The surface this antibody Fv covers is rich in lysine and arginine: one face of a helix, the strands beside it and several neighbouring loops. It belongs to the putative regulatory protein LEPBI_I0950 from Leptospiraceae. All structures and binding effects here are inferred by computation, not observed.

Target sequence: MSSFPVLNVGFSNVVFVSKILTILLADSAGAKRLRTEAKSENRLIDATCGRKTRSVLVLESGHILLSAIRPESLSKRLETGDNHIGEGEEESED

Starting Fv: VH: EVQLLESGGGLVRPGGSLRLSCAASEFTFDDYIMVWVRQAPGKGLEWVSAISDIDDFTYYADSVKSRFTISRDNSKNTLYLQMNSLRAEDTAVYYCARRSDSEDSMASLWGRGTLVTVSS VL: QSVLTQPPSVSAAPGQKVAVSCSGSSSNIGRNYVSWYQQLPGTAPKLLIYDNNKRPSGIPDRFSGSKSGTSATLGITGLQTGDEADYYCGTIDSSNSNNVFGGGTRLTVL

A model of the two together, with the target as the first chain:
Amino acid sequence: MSSFPVLNVGFSNVVFVSKILTILLADSAGAKRLRTEAKSENRLIDATCGRKTRSVLVLESGHILLSAIRPESLSKRLETGDNHIGEGEEESED
Amino acid sequence: EVQLLESGGGLVRPGGSLRLSCAASEFTFDDYIMVWVRQAPGKGLEWVSAISDIDDFTYYADSVKSRFTISRDNSKNTLYLQMNSLRAEDTAVYYCARRSDSEDSMASLWGRGTLVTVSS
Amino acid sequence: QSVLTQPPSVSAAPGQKVAVSCSGSSSNIGRNYVSWYQQLPGTAPKLLIYDNNKRPSGIPDRFSGSKSGTSATLGITGLQTGDEADYYCGTIDSSNSNNVFGGGTRLTVL
Repeated sequence: MSSFPVLNVGFSNVVFVSKILTILLADSAGAKRLRTEAKSENRLIDATCGRKTRSVLVLESGHILLSAIRPESLSKRLETGDNHIGEGEEESED
Repeated sequence: EVQLLESGGGLVRPGGSLRLSCAASEFTFDDYIMVWVRQAPGKGLEWVSAISDIDDFTYYADSVKSRFTISRDNSKNTLYLQMNSLRAEDTAVYYCARRSDSEDSMASLWGRGTLVTVSS
Repeated sequence: QSVLTQPPSVSAAPGQKVAVSCSGSSSNIGRNYVSWYQQLPGTAPKLLIYDNNKRPSGIPDRFSGSKSGTSATLGITGLQTGDEADYYCGTIDSSNSNNVFGGGTRLTVL
């Protein structure tokens, strides 16, 4: 079990791990609905730096954070505590 | 065949306005970041603006910020660029381009361009 | 002034090889994929290289790309007169989310 206070979500942006409810594939129908609803309620946080959205993070506050990092890479960062997995490309290649 | 087709270019006086359109066909338009890139006569490529897929986050070069507005209508597979307060230095061929869906390339598919001339 | 620096021109004879450099910074080339574009006279740009070193379908393997640190290089071997064109590098700058291009390099095949 890893206890890591922050997760790097790309481009030097971090989120507190304790505040993450779930991480979704950005293209799923459920994630698309969450993005649309959050946008209309001004709860959408863009951490993609203009790159394609690959992950949707549902936060405890109800905000939806968009990351260009793939869910697999974010999950691996959480499991290992290594916030640099996928760094340099800002896209999961693992 | 996948295509991008720009329209709306023309001759306009300084201070005037034009709206460019880019019609997309034969791909899932909603899934792509779209960009405008321009090229002044005899000069290099200059990025103008980008818009995200379904979230409509917009990004602008400093040279056009506050004067240009990028938008998209996913129901019509159409990208737009509203250009206001045009200046002579905005004279260029304006290209519509699609970012790659798999690799984050800046532009994998380009239209043929539309000429905007800003002259008194 | 372009954010990415390219030589204004390069030249070589048919059959030879040439390299086009593209110099940037840690916030752009250093952290992001580089793409290259070919613009033949009077035409729209065409994607030549993506993801630093990959070729789209239809681009022959005599075109190659590489990246090291904050610099990228386009390599062209077996030069043909039809390769005379302007070549641009491009990437995203992570510090401001701007898309950035090099100033372009005019290749002349003598």

Numbering is sequential along each chain, without an antibody scheme. Binder residues are marked heavy or light, and all others are the target's.

At the start, heavy D31, heavy D53 and heavy D55 pair with K32 or R35 on the helix, while heavy F57 lies on the strands at L44, D46 and L66. CDR-H3 and the light chain meet the loop around R51. Each candidate is made from the best design so far, the reference, and compared with it.

Carrying heavy I54D and heavy D56K, the Fv is predicted to bind far more weakly than the reference. Heavy I54 rests against K32 and R35, and heavy D56 grazes K39, but the candidate cannot be placed reliably. Lost nonpolar packing or a lysine facing a basic helix could each be responsible.

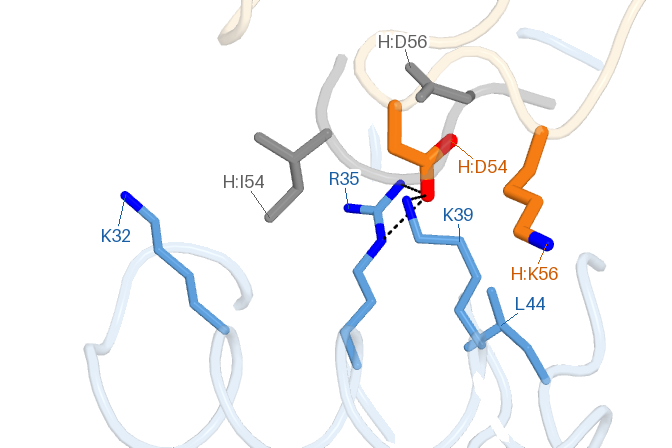
Heavy I54D and heavy D56K beside target K32, R35 and K39, with old side chains gray, new ones orange and target residues blue. These views use one predicted model apiece and draw its polar contacts as dashes; only those that persist from model to model count as bonds in the text.

If heavy D104N goes ahead, the reference is expected to be roughly matched, and so it stays. The aspartate forms salt bridges with R51 and R54 and a hydrogen bond to the K52 backbone, whereas asparagine only brushes R51. Light R31 also loses its bridge to E87. Apparently these interactions add little net stability.

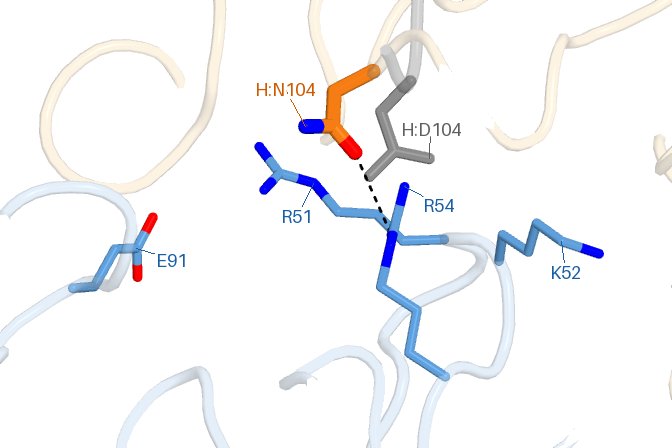
Heavy D104N with target R51, K52 and R54.

For heavy F57V with heavy Y59F, predicted affinity declines steeply. The original rings cover the strand patch and G50, and the tyrosine hydroxyl bonds to D46. No dependable pose emerges for the candidate, perhaps because valine covers less surface, phenylalanine lacks the hydroxyl, or both.

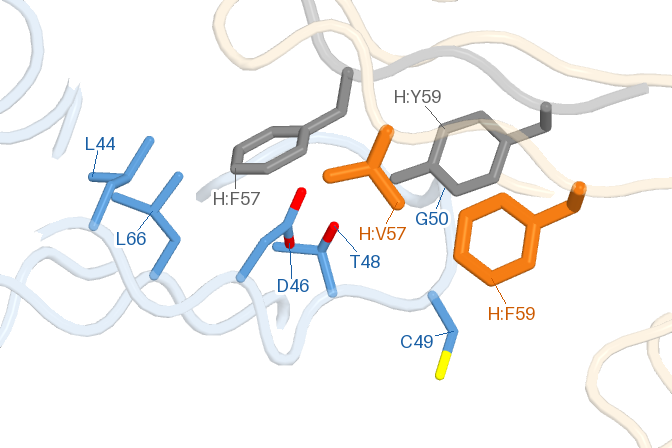
Heavy F57V and heavy Y59F with target L44, D46, G50 and L66.

With heavy I33S in place, the Fv underperforms the reference in predicted binding. Isoleucine leans on K52, while the serine variant has no well-defined placement. A small polar group is probably a poor partner for the hydrocarbon stem of a lysine.

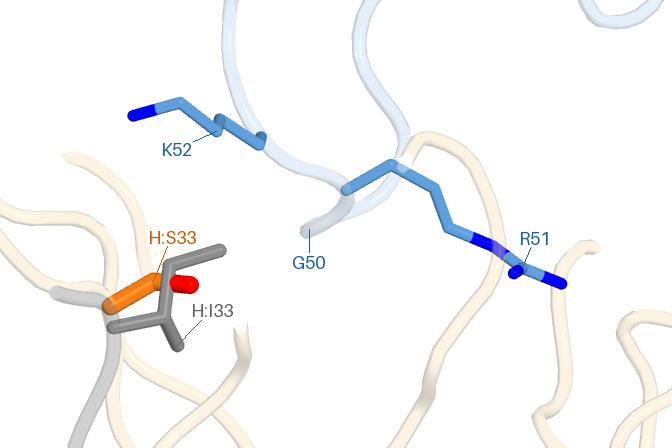
Heavy I33S with target G50, R51 and K52.

Heavy D55Q and light I92E are evaluated together, and the computed effect on binding is unfavorable. Heavy D55 pairs with R35, makes a backbone hydrogen bond with K39 and touches L44 and L66, while light I92 lies against R51. The candidate's pose is uncertain, so I cannot separate lost charge from lost packing.

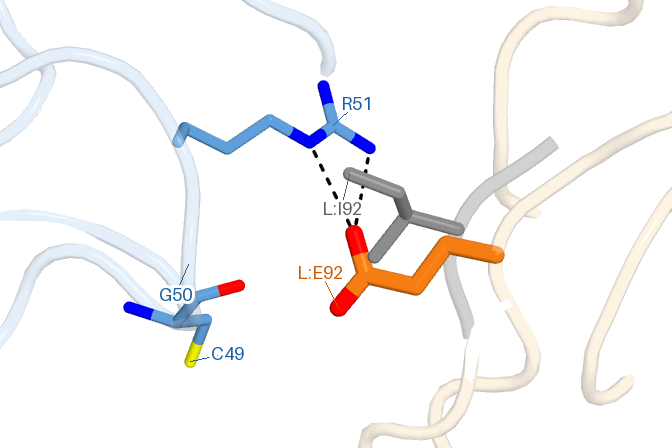
Light I92E with target C49, G50 and R51.

Carrying heavy D101E and light I92E, the Fv is modelled as a much weaker binder. Heavy D101 only skims K52 in the reference, and the new contacts cannot be read with confidence. Both candidates with light I92E fare poorly, hinting that a nearby arginine does not justify an acid, although neither isolates that mutation.

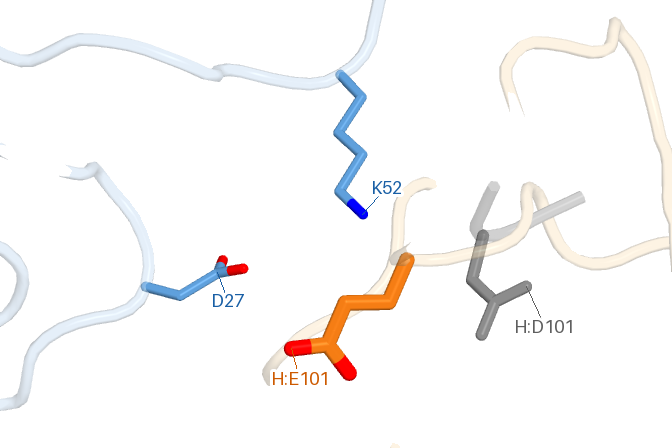
Heavy D101E with target D27 and K52.

If heavy D53H and light N52G go ahead, the reference is expected to remain much the better binder. Heavy D53 bridges to R35, whereas light N52 has no lasting target contact. The candidate finds no convincing pose. I suspect the missing carboxylate, though glycine could also loosen CDR-L2.

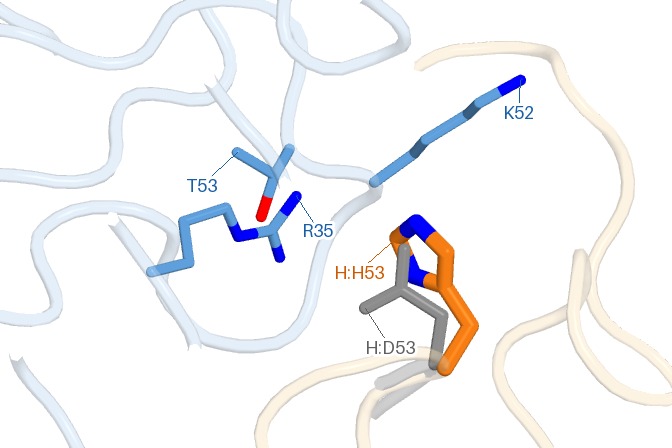
Heavy D53H with target R35, K52 and T53.

For heavy D53E with heavy M106N, predicted affinity improves, and this candidate becomes the reference. Glutamate keeps the R35 salt bridge and, being a methylene longer, also reaches the T53 backbone. In CDR-H3, heavy D101 takes over the K52 backbone bond from heavy D104, which also releases R51. Heavy position 106 makes no steady target contact with either side chain but might influence that loop, so the credit stays with the pair.

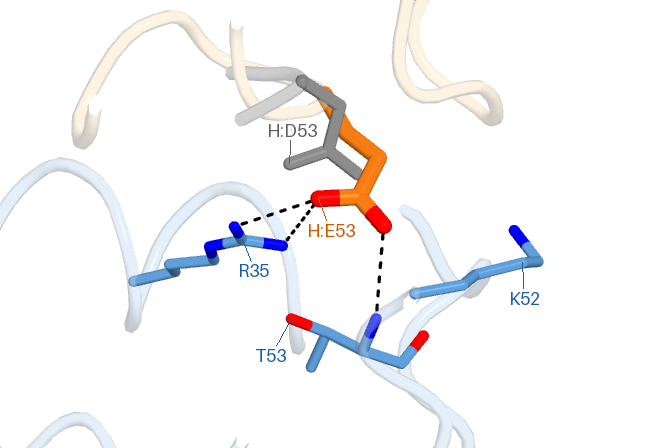
Heavy D53E with target R35, K52 and T53.

With heavy D31N and heavy E53W in place, predicted binding falls far below the reference. Heavy D31 pairs with K32 and has a backbone hydrogen bond with K52, though it sits close to the like-charged D27. Heavy E53 holds R35 and T53. No reliable complex forms in the model, plausibly because these charges are removed and a bulky indole enters a polar site.

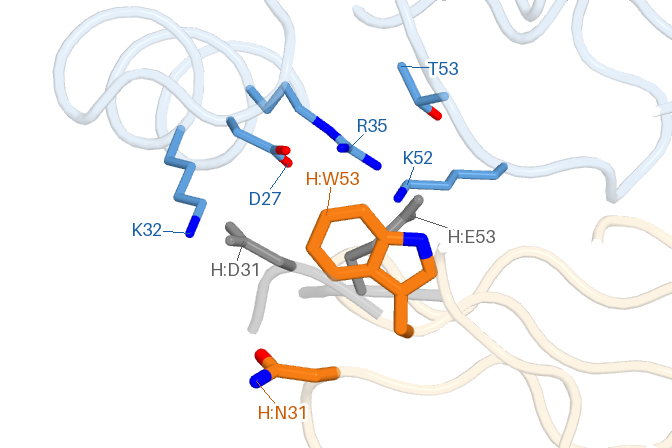
Heavy D31N and heavy E53W with target D27, K32, R35 and T53.

Heavy F57W and heavy Y59Q are assessed together, and the predicted effect is neutral, leaving the reference unchanged. The pose shifts: tryptophan keeps D46 but trades L44 and L66 for G50, and glutamine only grazes C49 and G50 where tyrosine rested on G50. Heavy D30 gains a backbone hydrogen bond with K32 as heavy D101 loses its bond to K52, so gains and losses may cancel.

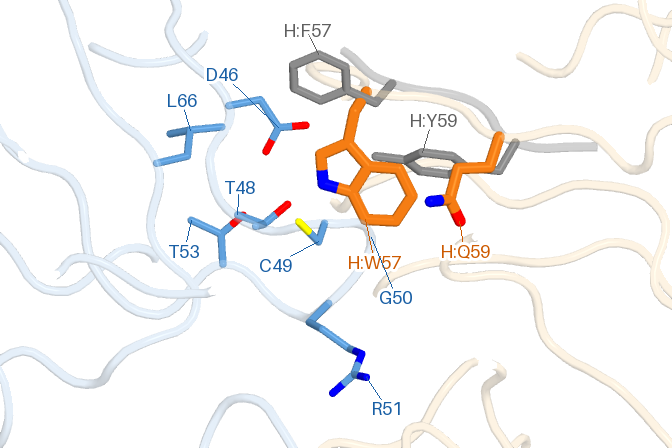
Heavy F57W and heavy Y59Q with target D46, C49, G50 and L66.

Carrying heavy S52D and light S94L, the Fv is expected to bind far more weakly. Heavy S52 just reaches R35, and light S94 sits against F11. An acid near arginine and a leucine near phenylalanine look complementary, yet the candidate has no trustworthy pose. Crowding is possible, but the contacts do not explain the result.

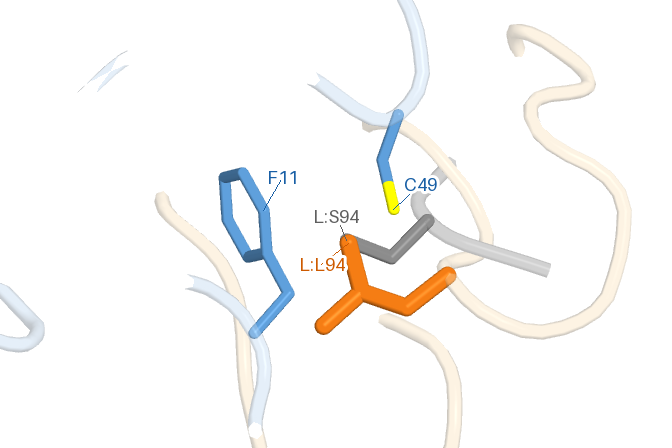
Light S94L with target F11 and C49.

If heavy I54L goes ahead, the reference is predicted to be outperformed, so the mutation is kept. Isoleucine in the current reference touches R35 and T36, whereas leucine lies on K32 and R35. Light N32 loses its hydrogen bond to R51, and light Y33 leaves S92. The gain belongs to this mutation alone, and moving the branch outward probably fits the long basic side chains better.

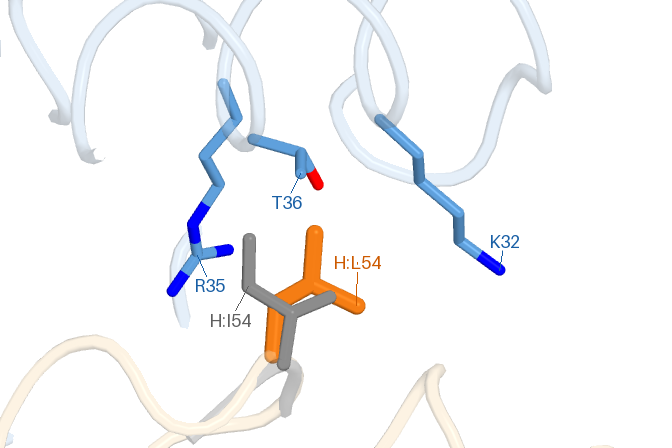
Heavy I54L with target K32, R35 and T36.

For heavy E53I with light S97K, computed affinity drops sharply. Isoleucine cannot reproduce the glutamate's bonds to R35 and T53, and lysine replaces a small serine bonded to the C49 backbone in a basic loop. The new arrangement is unresolved. Every candidate lacking an acid at heavy 53 has fared badly, though always alongside another mutation.

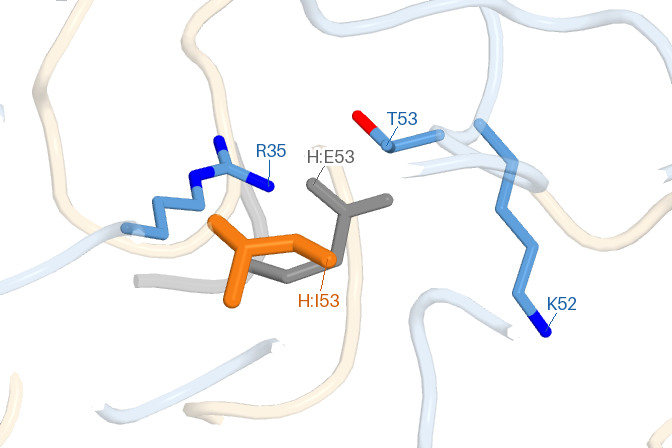
Heavy E53I with target R35, K52 and T53.

With heavy F57H and light N99D in place, the Fv outperforms the reference in predicted binding and replaces it. Phenylalanine lies on L44 and D46, whereas histidine gives up L44 but both touches and hydrogen-bonds D46. Heavy Y59 loses its own bond to D46, and light I92 leaves R51. A polar ring may suit the carboxylate better. Light position 99 has no steady contact before or after, but its added negative charge could also help.

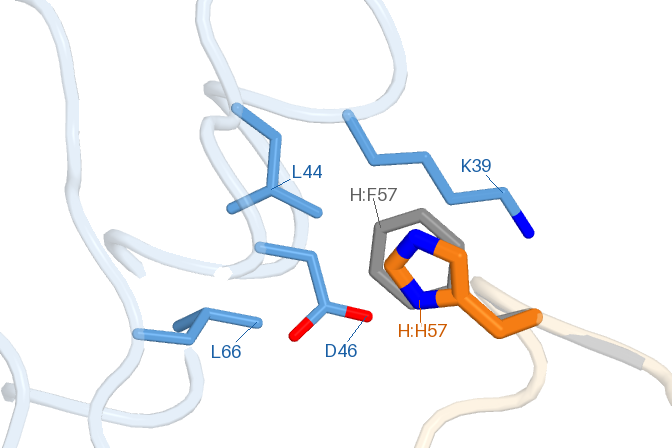
Heavy F57H with target L44, D46 and L66.

Heavy D30E is evaluated alone, and the computed call is neutral, so the reference stands. Either acid lies against K32 and forms a salt bridge with it. Light I92 regains R51 and heavy D31 eases off D27, but the extra length seems to offer little.

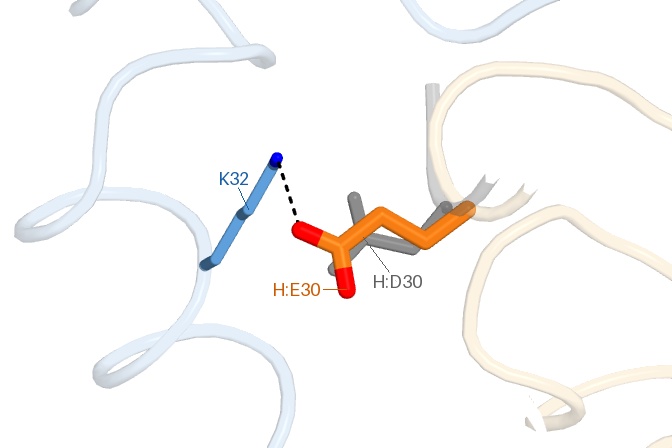
Heavy D30E with target K32.

The best design overall carries heavy D53E, heavy I54L, heavy F57H, heavy M106N and light N99D. It is predicted to bind far better than the starting Fv, with moderate confidence in the modelled interface.

Final Fv: VH: EVQLLESGGGLVRPGGSLRLSCAASEFTFDDYIMVWVRQAPGKGLEWVSAISELDDHTYYADSVKSRFTISRDNSKNTLYLQMNSLRAEDTAVYYCARRSDSEDSNASLWGRGTLVTVSS VL: QSVLTQPPSVSAAPGQKVAVSCSGSSSNIGRNYVSWYQQLPGTAPKLLIYDNNKRPSGIPDRFSGSKSGTSATLGITGLQTGDEADYYCGTIDSSNSNDVFGGGTRLTVL

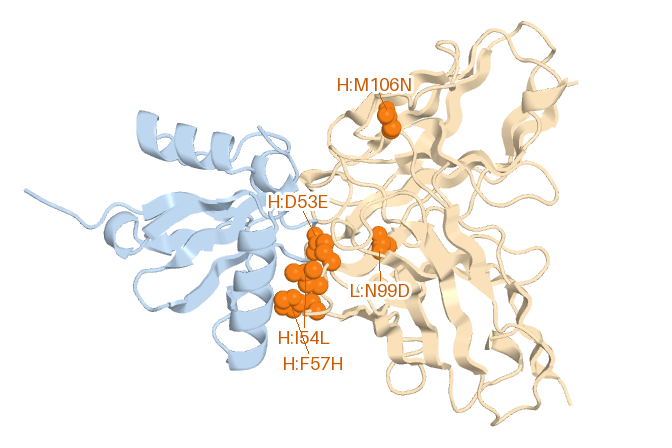
The final complex, with the target pale blue, the binder pale orange and side chains that differ from the start as orange spheres.

The predictions favor an acidic binder with well-placed nonpolar packing, centred on CDR-H2. Heavy 53 does best as a glutamate spanning R35 and the T53 backbone, and heavy 54 as a leucine against K32 and R35. Heavy 57 seems to want a ring over D46, with histidine in the best design, and heavy 33 prefers isoleucine to serine beside R51 and K52. Around this core, heavy D30 and heavy D31 pair with K32, heavy D55 with K39, heavy D56 with R35, and heavy D101 and heavy E103 with R54. Light S97 bonds to the C49 and G50 backbone, and light Y33 rests on E91 and S92.

With the caution that most mutations came in pairs, the predictions argue against removing the acid at heavy 53, shrinking the packing residues or adding lysine near this basic surface. They do not favor acids everywhere either: the charge at heavy 104 appears dispensable, and candidates with new acids at heavy 52, heavy 54 or light 92 all fare worse.